Antibody Fv substitutions against UPF0235 protein C4K48_09130

The target is UPF0235 protein C4K48_09130 from a Thorarchaeota archaeon, possibly a single domain of it: MEAVDILIDMSEKSIWENERGTFIKVIVRPNSRSKEFVSEMTPEAVHLNLTGPAREGKANTELVKRMAKTLGVTTGTITMVAGHRSREKTLLVTDITREVVIQKLSEAI

The starting Fv, with VH and VL each numbered sequentially: VH: QVQLQESGPGLVKPSETLSLTCSVSGGSIGYKEWTWIRQPPGKGLEWVGYITSEGDTNYNPSLKSRITISVAPSKNHFSLELTSMTAADTAVYYCARFTMEGGSMKHYWGQGTLVTVSS VL: DIVMTQSPVSLPVTPGEPASISCNSSQSLLDEWGLNRLDWYLQKPGQSPKLMIYLASYRAFGVPDRFSGSGSGTDFTLKISRVEAEDVGVYYCMQDYSDTLTFGPGTRVDIK

Predicted complex (target, then binder):
Amino acid sequence: MEAVDILIDMSEKSIWENERGTFIKVIVRPNSRSKEFVSEMTPEAVHLNLTGPAREGKANTELVKRMAKTLGVTTGTITMVAGHRSREKTLLVTDITREVVIQKLSEAI
Amino acid sequence: QVQLQESGPGLVKPSETLSLTCSVSGGSIGYKEWTWIRQPPGKGLEWVGYITSEGDTNYNPSLKSRITISVAPSKNHFSLELTSMTAADTAVYYCARFTMEGGSMKHYWGQGTLVTVSS
Amino acid sequence: DIVMTQSPVSLPVTPGEPASISCNSSQSLLDEWGLNRLDWYLQKPGQSPKLMIYLASYRAFGVPDRFSGSGSGTDFTLKISRVEAEDVGVYYCMQDYSDTLTFGPGTRVDIK
């Protein structure tokens, strides 16, 4: 279980949990040619590739749909609590623990 | 911790251009949204505008024709230019960043710099 | 532009007594995520503003539980259950719903 402990330590500023659910700080790259949704997990943020344009609403819709699929949750459990206008964003996901989020994101790399 | 520091002239002549810089330390300027807010002495807060690190801007409509906000990622700075200054532009100018960290909203403000428009 | 109004303009208080401040917006601040994009700030004399309440009802880090926010849509309230001397200053609401952010005009809270 040493590998899981290392991932938890490496995610201390990017993924955290409280009574509201699990928060995920992400940095998105719109208009990406990459097929891979999750490109990197760093202590400060989870880096994501989106195919859609940066214009209002499009990238955010794609983000929520792909994140829900990756985490195995419904889109209705994901709320964008901060960063709706910038590449750095914060998502709140209900009904999922920090440890499961870390595991599912790391498996998607 | 992220820290913000305004710098620029404290005195500007009428009709001239104000130029202010916000220096960002303890963090990168990239991927984020950066804001200017001002407050005339004894009066309320007024949003001036913001810029994203990619260069996208939105400005207060009442000031829009006189504002330019820019970002210099290589210097970890963002800046404000306000043209055609008048006495009504005398204010404390703040730079700020609004963000969420650790499941909690955190707002970072500079200490503010007074800009006086006078001959 | 979303116009923000506040009442009262000035609120003299006695320490230990409750205080209530209203903020109204010209249009709904309830977003597509079900969140009210309304923040409350306190500015003490000579200081930068400090975030007190975000998303209408959540206390910012380090803010005492005597502060609470409520409301939805266009009508919002900040309450202090028992005012202390350190709570003196000007309280501003601010909307972060639109791309053009606006502050309310402020409510000055001061000791009688």

All structures here, and every gain, loss or tie, are computed rather than measured.

Trial 1. VL p.Asp99Tyr, in CDR-L3, leaves predicted binding about level with the parent, the best design so far. Asp99 only grazes target Arg85, whereas the tyrosine packs against it. VL Trp33 also reaches target Asn60, and VL Asp96 adds a backbone hydrogen bond with target His84. These extra contacts bring no clear benefit, and the substitution is not kept.

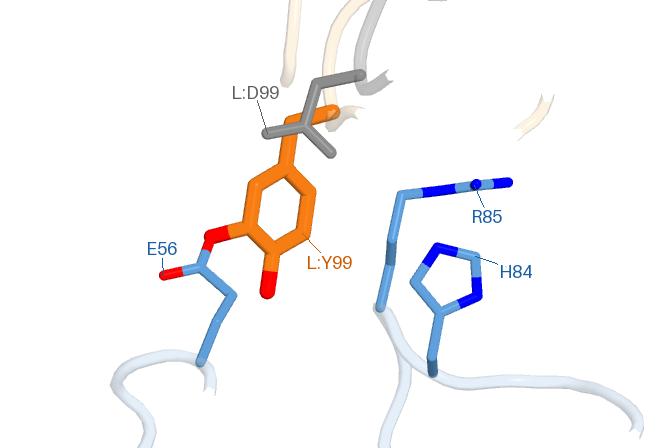
VL p.Asp99Tyr near target Glu56, His84 and Arg85, with the old side chain in gray, the new one in orange and target residues in blue. Here and below, any dashes link polar atoms that lie close in one sampled model; a bond that most other predictions lack is treated as absent in the text.

Trial 2. With VH p.Met100Ala, in CDR-H3, the modelled interaction gets weaker. Methionine lies across target Phe23, Val81 and Thr90, a largely nonpolar patch of strand surface. Alanine keeps the backbone hydrogen bond with target Lys25 but packs only against Thr90. VL Leu35 and Arg37 also lose their contacts with Val81, and VH Arg97 loses its salt bridge to target Glu88. The long side chain probably both covers the patch and steadies its neighbours, so Met100 stays.

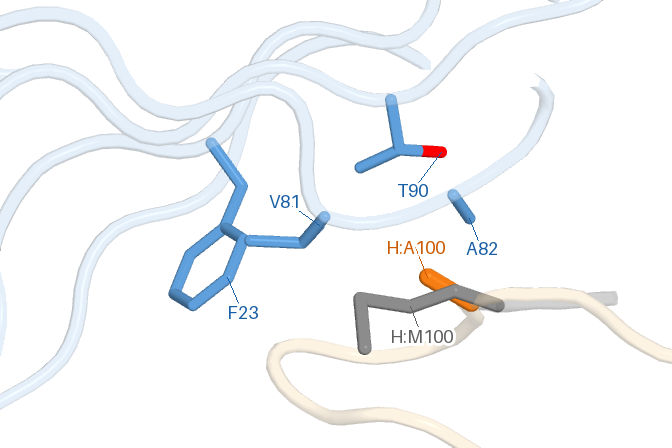
VH p.Met100Ala with target Phe23, Val81, Ala82 and Thr90.

Trial 3. VH p.Glu101Arg in CDR-H3, combined with VL p.Tyr54Asp in the framework, gives a far poorer predicted binder. In the parent, Glu101 brushes target Trp16 and Lys25, and Tyr54 brushes target Arg20. The variant cannot be placed reliably on the target. A positive charge near Lys25 or the loss of an aromatic ring could be responsible, but the two effects cannot be separated. Both substitutions are dropped.

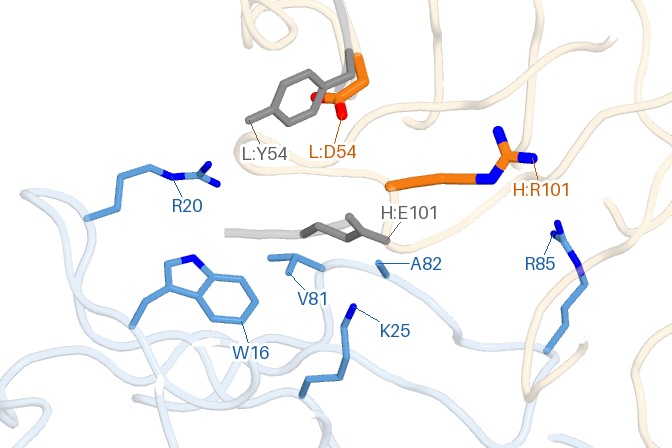
VH p.Glu101Arg and VL p.Tyr54Asp laid onto the parent's pose, with target Trp16, Arg20, Lys25, Val81, Ala82 and Arg85.

Trial 4. VL p.Ser98Phe, in CDR-L3, comes out ahead in the prediction. Serine and phenylalanine each make only marginal contact with target Arg85, so the contacts do not explain the gain. The larger residue may influence how its own loop sits. This variant becomes the parent.

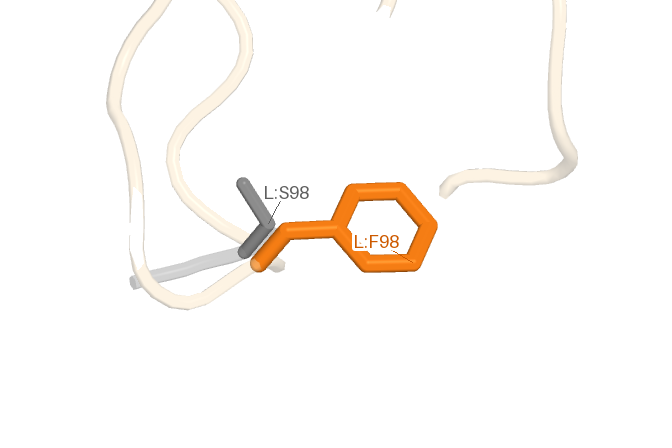
VL p.Ser98Phe, with no target residue close enough to be drawn.

Trial 5. VH p.Gly102Arg, in CDR-H3, weakens the modelled interaction. Glycine makes a backbone hydrogen bond with target Trp16. Arginine gives up that bond, packs against Trp16 and forms a salt bridge with target Glu12. Although those contacts look attractive, the loop may depend on the backbone freedom of glycine, and an exposed salt bridge often yields little. Gly102 is retained.

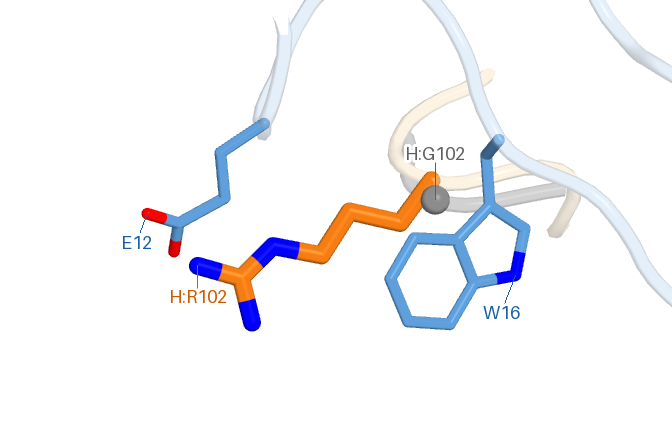
VH p.Gly102Arg with target Glu12 and Trp16.

Trial 6. VL p.Leu35Arg, in CDR-L1, falls far behind the parent in the prediction. Leucine packs against target Val81, a good match between two nonpolar side chains. With arginine there is no dependable model of the complex. A likely reason is that the charged group would have to shed water against a surface that offers nothing in return. The parent keeps Leu35.

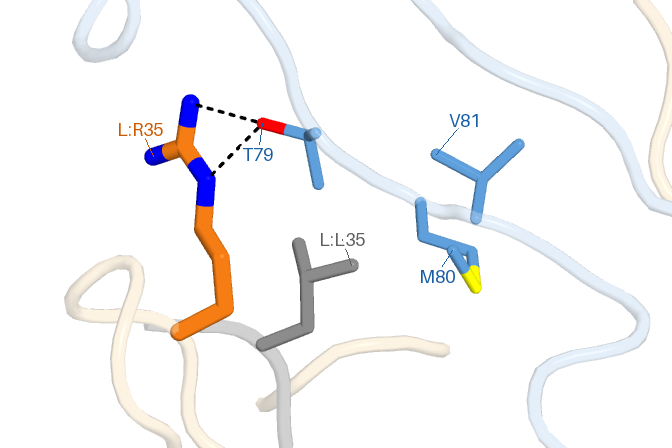
VL p.Leu35Arg with target Thr79, Met80 and Val81.

Trial 7. When VH p.Arg97Tyr in CDR-H3 is paired with VL p.Trp33Asn in CDR-L1, the modelled interaction gets much weaker. Arg97 forms a salt bridge with target Glu88, and Trp33 rests its broad ring on target Thr79 and Met80. Neither replacement holds a consistent contact with the target. New packing of VH Glu33 on target Arg85 and VL Leu35 on Thr79 does not make up for this. The lost charge pair and the lost ring could each matter, and neither substitution is kept.

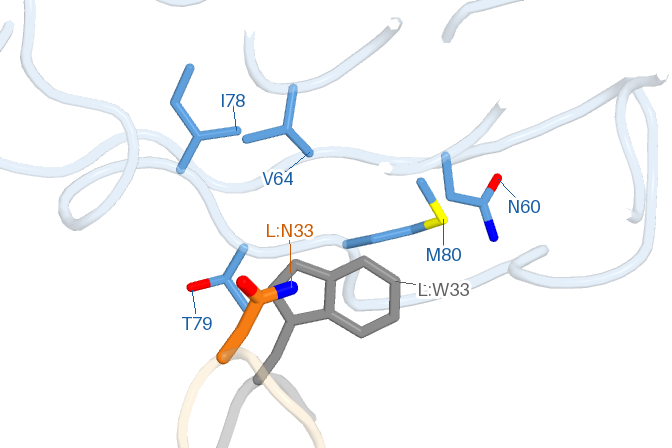
VL p.Trp33Asn with target Asn60, Val64, Ile78, Thr79 and Met80.

Trial 8. For VL p.Glu32Arg, in CDR-L1, the prediction is essentially unchanged. Glutamate has no persistent target contact, while the longer arginine hydrogen bonds to Thr61 in a target helix. VL Asp99 also comes close to target Glu56, and repulsion between these acids may offset the new bond. The parent stays as it is.

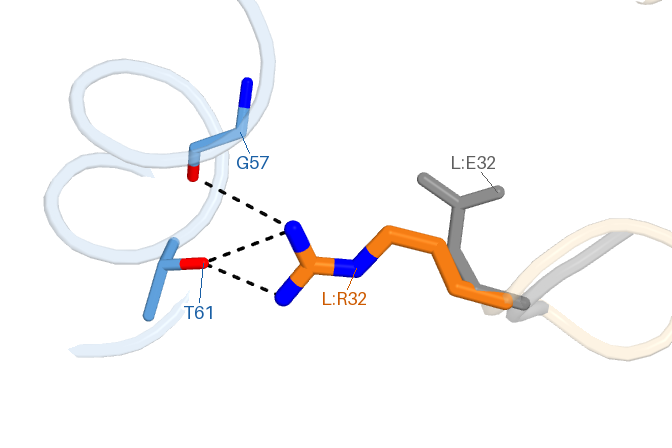
VL p.Glu32Arg with target Gly57 and Thr61.

Trial 9. VL p.Asp96Ala, in CDR-L3, makes a poorer predicted binder. Aspartate forms a salt bridge with target Arg85, whereas alanine hardly reaches His84 or Arg85. The salt bridges from VH Glu33 to Arg85 and from VH Lys32 to target Glu88 disappear too. VH Thr99 gains a hydrogen bond to target Lys25 and VL Arg37 packs on His84, but VH Arg97 now sits near the like charge of Lys25. Asp96 appears to support a wider network of charge pairs, and it stays.

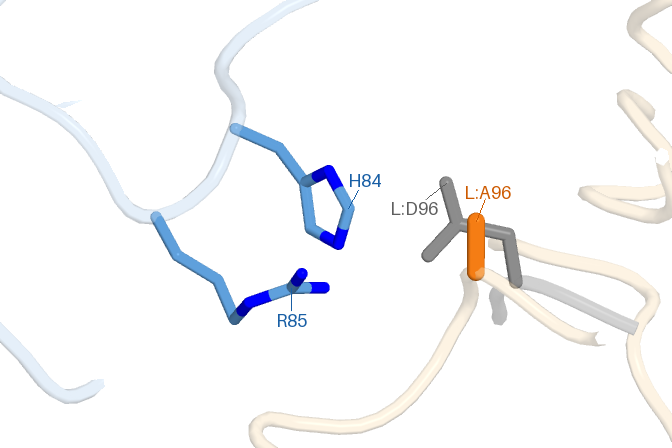
VL p.Asp96Ala with target His84 and Arg85.

Trial 10. VL p.Tyr58Leu in CDR-L2, together with VL p.Leu101Tyr in CDR-L3, comes out far behind in the prediction. Tyr58 packs against target Arg20, which leucine scarcely touches, and the hydrogen bond from VL Tyr54 to Arg20 is lost as well. At position 101, tyrosine turns a glancing contact with target Arg85 into packing and a hydrogen bond. VH Arg97 again approaches target Lys25. The loosened hold on Arg20 or crowding by Tyr101 could explain the drop, and both substitutions are discarded.

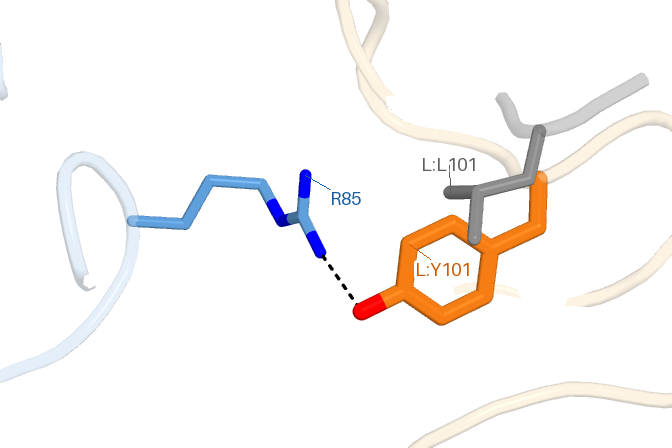
VL p.Leu101Tyr with target Arg85.

Trial 11. VL p.Glu32Arg returns alongside VL p.Leu101Ile, and the modelled interaction gets stronger. Arg32 again hydrogen bonds to target Thr61, where glutamate has no lasting contact. Isoleucine, like leucine, only skims target Arg85, but VH Glu33 gains packing against that arginine. Because Arg32 alone is neutral on the same parent in trial 8, the gain probably comes from Ile101 or from the combination. Both substitutions are carried forward.

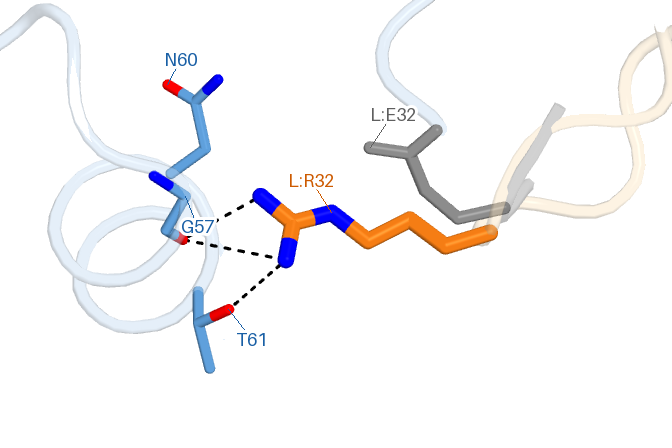
VL p.Glu32Arg with target Gly57, Asn60 and Thr61.

Trial 12. VH p.Gly102Asp in CDR-H3 plus VL p.Thr100Asp in CDR-L3 yields a poorer predicted binder. Gly102 only grazes target Trp16 in this parent, and aspartate makes a backbone hydrogen bond with it. VL Asp100 loses the threonine's faint contact with target Arg85 and forms no salt bridge. The result fits a preference for glycine at VH 102, as in trial 5, although the VL substitution may contribute. Neither is kept.

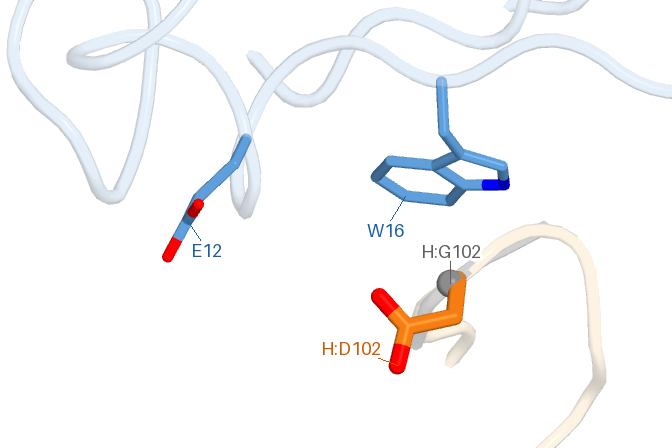
VH p.Gly102Asp with target Glu12 and Trp16.

Trial 13. VL p.Phe98Ser restores the starting residue and comes out behind in the prediction. In the current parent, Phe98 makes backbone hydrogen bonds with target His84 and Arg85, while serine retains just a slight contact with Arg85. Since the ring cannot supply those bonds itself, it plausibly helps position the CDR-L3 backbone. This agrees with trial 4, and Phe98 stays.

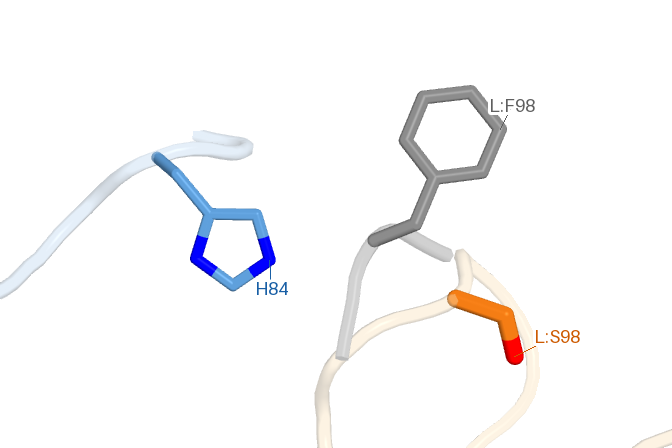
VL p.Phe98Ser with target His84.

Trial 14. With VH p.Tyr31Ser in CDR-H1 and VL p.Tyr54His in the framework, the modelled interaction is much weaker. Tyr31 packs against target Ile27 and Arg87, and its backbone hydrogen bonds to the backbone of target Glu88. Tyr54 hydrogen bonds to target Arg20. The variant has no trustworthy placement on the target. Serine lacks the packing surface and histidine has a shorter reach, so either could be the cause. Both tyrosines are retained.

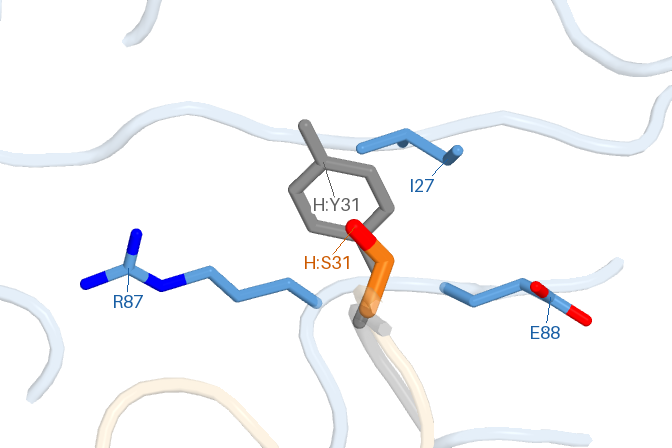
VH p.Tyr31Ser with target Ile27, Arg87 and Glu88.

Trial 15. VH p.Glu101Ser, in CDR-H3, weakens the modelled interaction. Glutamate lies at the edge of contact with target Lys25, and serine makes no regular target contact, though VH Met100 gains packing on target Trp16. Opposite charges attract even without a close salt bridge, which could account for this result and part of the loss with arginine in trial 3. Glu101 stays.

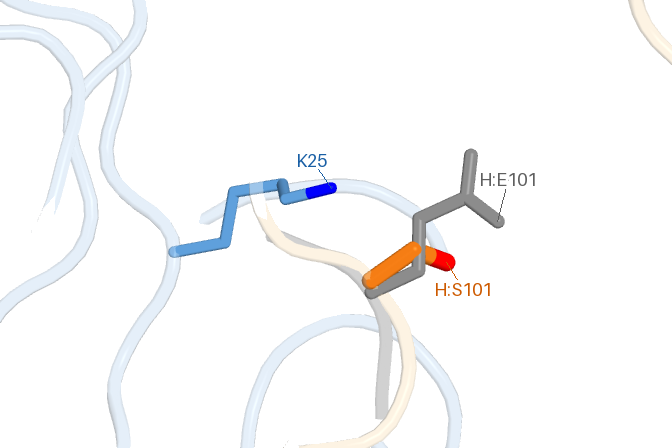
VH p.Glu101Ser with target Lys25.

Trial 16. VH p.Gly30Gln, in CDR-H1, gives a better predicted binder. Neither residue stays in contact with the target, so the contacts offer no explanation. Replacing glycine might stiffen the loop that presents VH Tyr31 and Lys32. The substitution is kept.

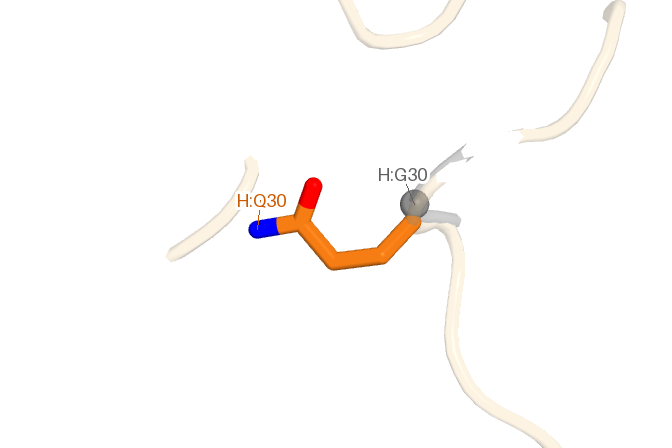
VH p.Gly30Gln, with no target residue near enough to be shown.

The trial 16 variant is the best design overall and a far better predicted binder than the start, with a confidently modelled interface. It carries VH p.Gly30Gln and VL p.Glu32Arg, p.Ser98Phe and p.Leu101Ile.

The final sequence: VH: QVQLQESGPGLVKPSETLSLTCSVSGGSIQYKEWTWIRQPPGKGLEWVGYITSEGDTNYNPSLKSRITISVAPSKNHFSLELTSMTAADTAVYYCARFTMEGGSMKHYWGQGTLVTVSS VL: DIVMTQSPVSLPVTPGEPASISCNSSQSLLDRWGLNRLDWYLQKPGQSPKLMIYLASYRAFGVPDRFSGSGSGTDFTLKISRVEAEDVGVYYCMQDYFDTITFGPGTRVDIK

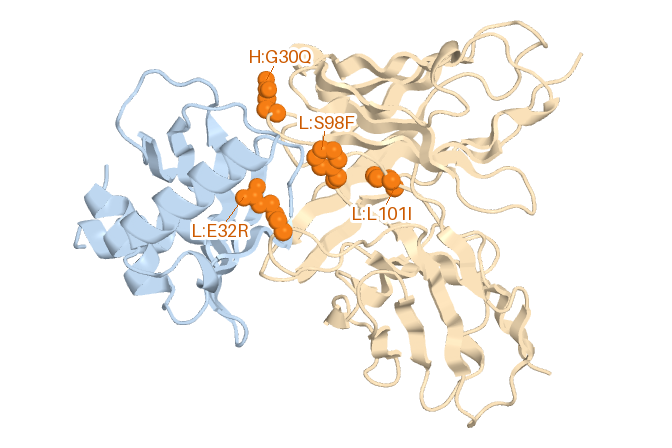
The whole final complex, with the target in pale blue, the binder in pale orange and side chains that differ from the start as orange spheres.

On this target, the predictions favor nonpolar cover for the strand surface. A long side chain at VH Met100 spans target Phe23, Val81 and Thr90, and VL Leu35 and Leu55 pack on Val81. VL Trp33 covers target Asn60, Val64, Thr79 and Met80, while VL Arg37 hydrogen bonds to the backbone of Met80 and Val81.

Around target Arg85 to Glu88, they favor matched charges flanked by aromatic rings. VL Asp96 and VH Glu33 pair with Arg85, VH Glu54 with Arg87, and VH Lys32 and Arg97 with Glu88. VH Tyr50 and Tyr31 pack against the two arginines, and VL Tyr54 and Tyr58 hold target Arg20. Of these, only Asp96 is tested alone, so the others rest on modelled contacts or paired substitutions.

At the margins, the predictions favor VH Gln30, an acid at VH 101, glycine at VH 102, VL Phe98, and VL Arg32 together with Ile101. They argue against shortening VH Met100, putting arginine at VL 35 or removing the charge of VL Asp96. An added contact at the edge of the site is not enough by itself to improve predicted binding, while loop residues with little direct contact can improve it.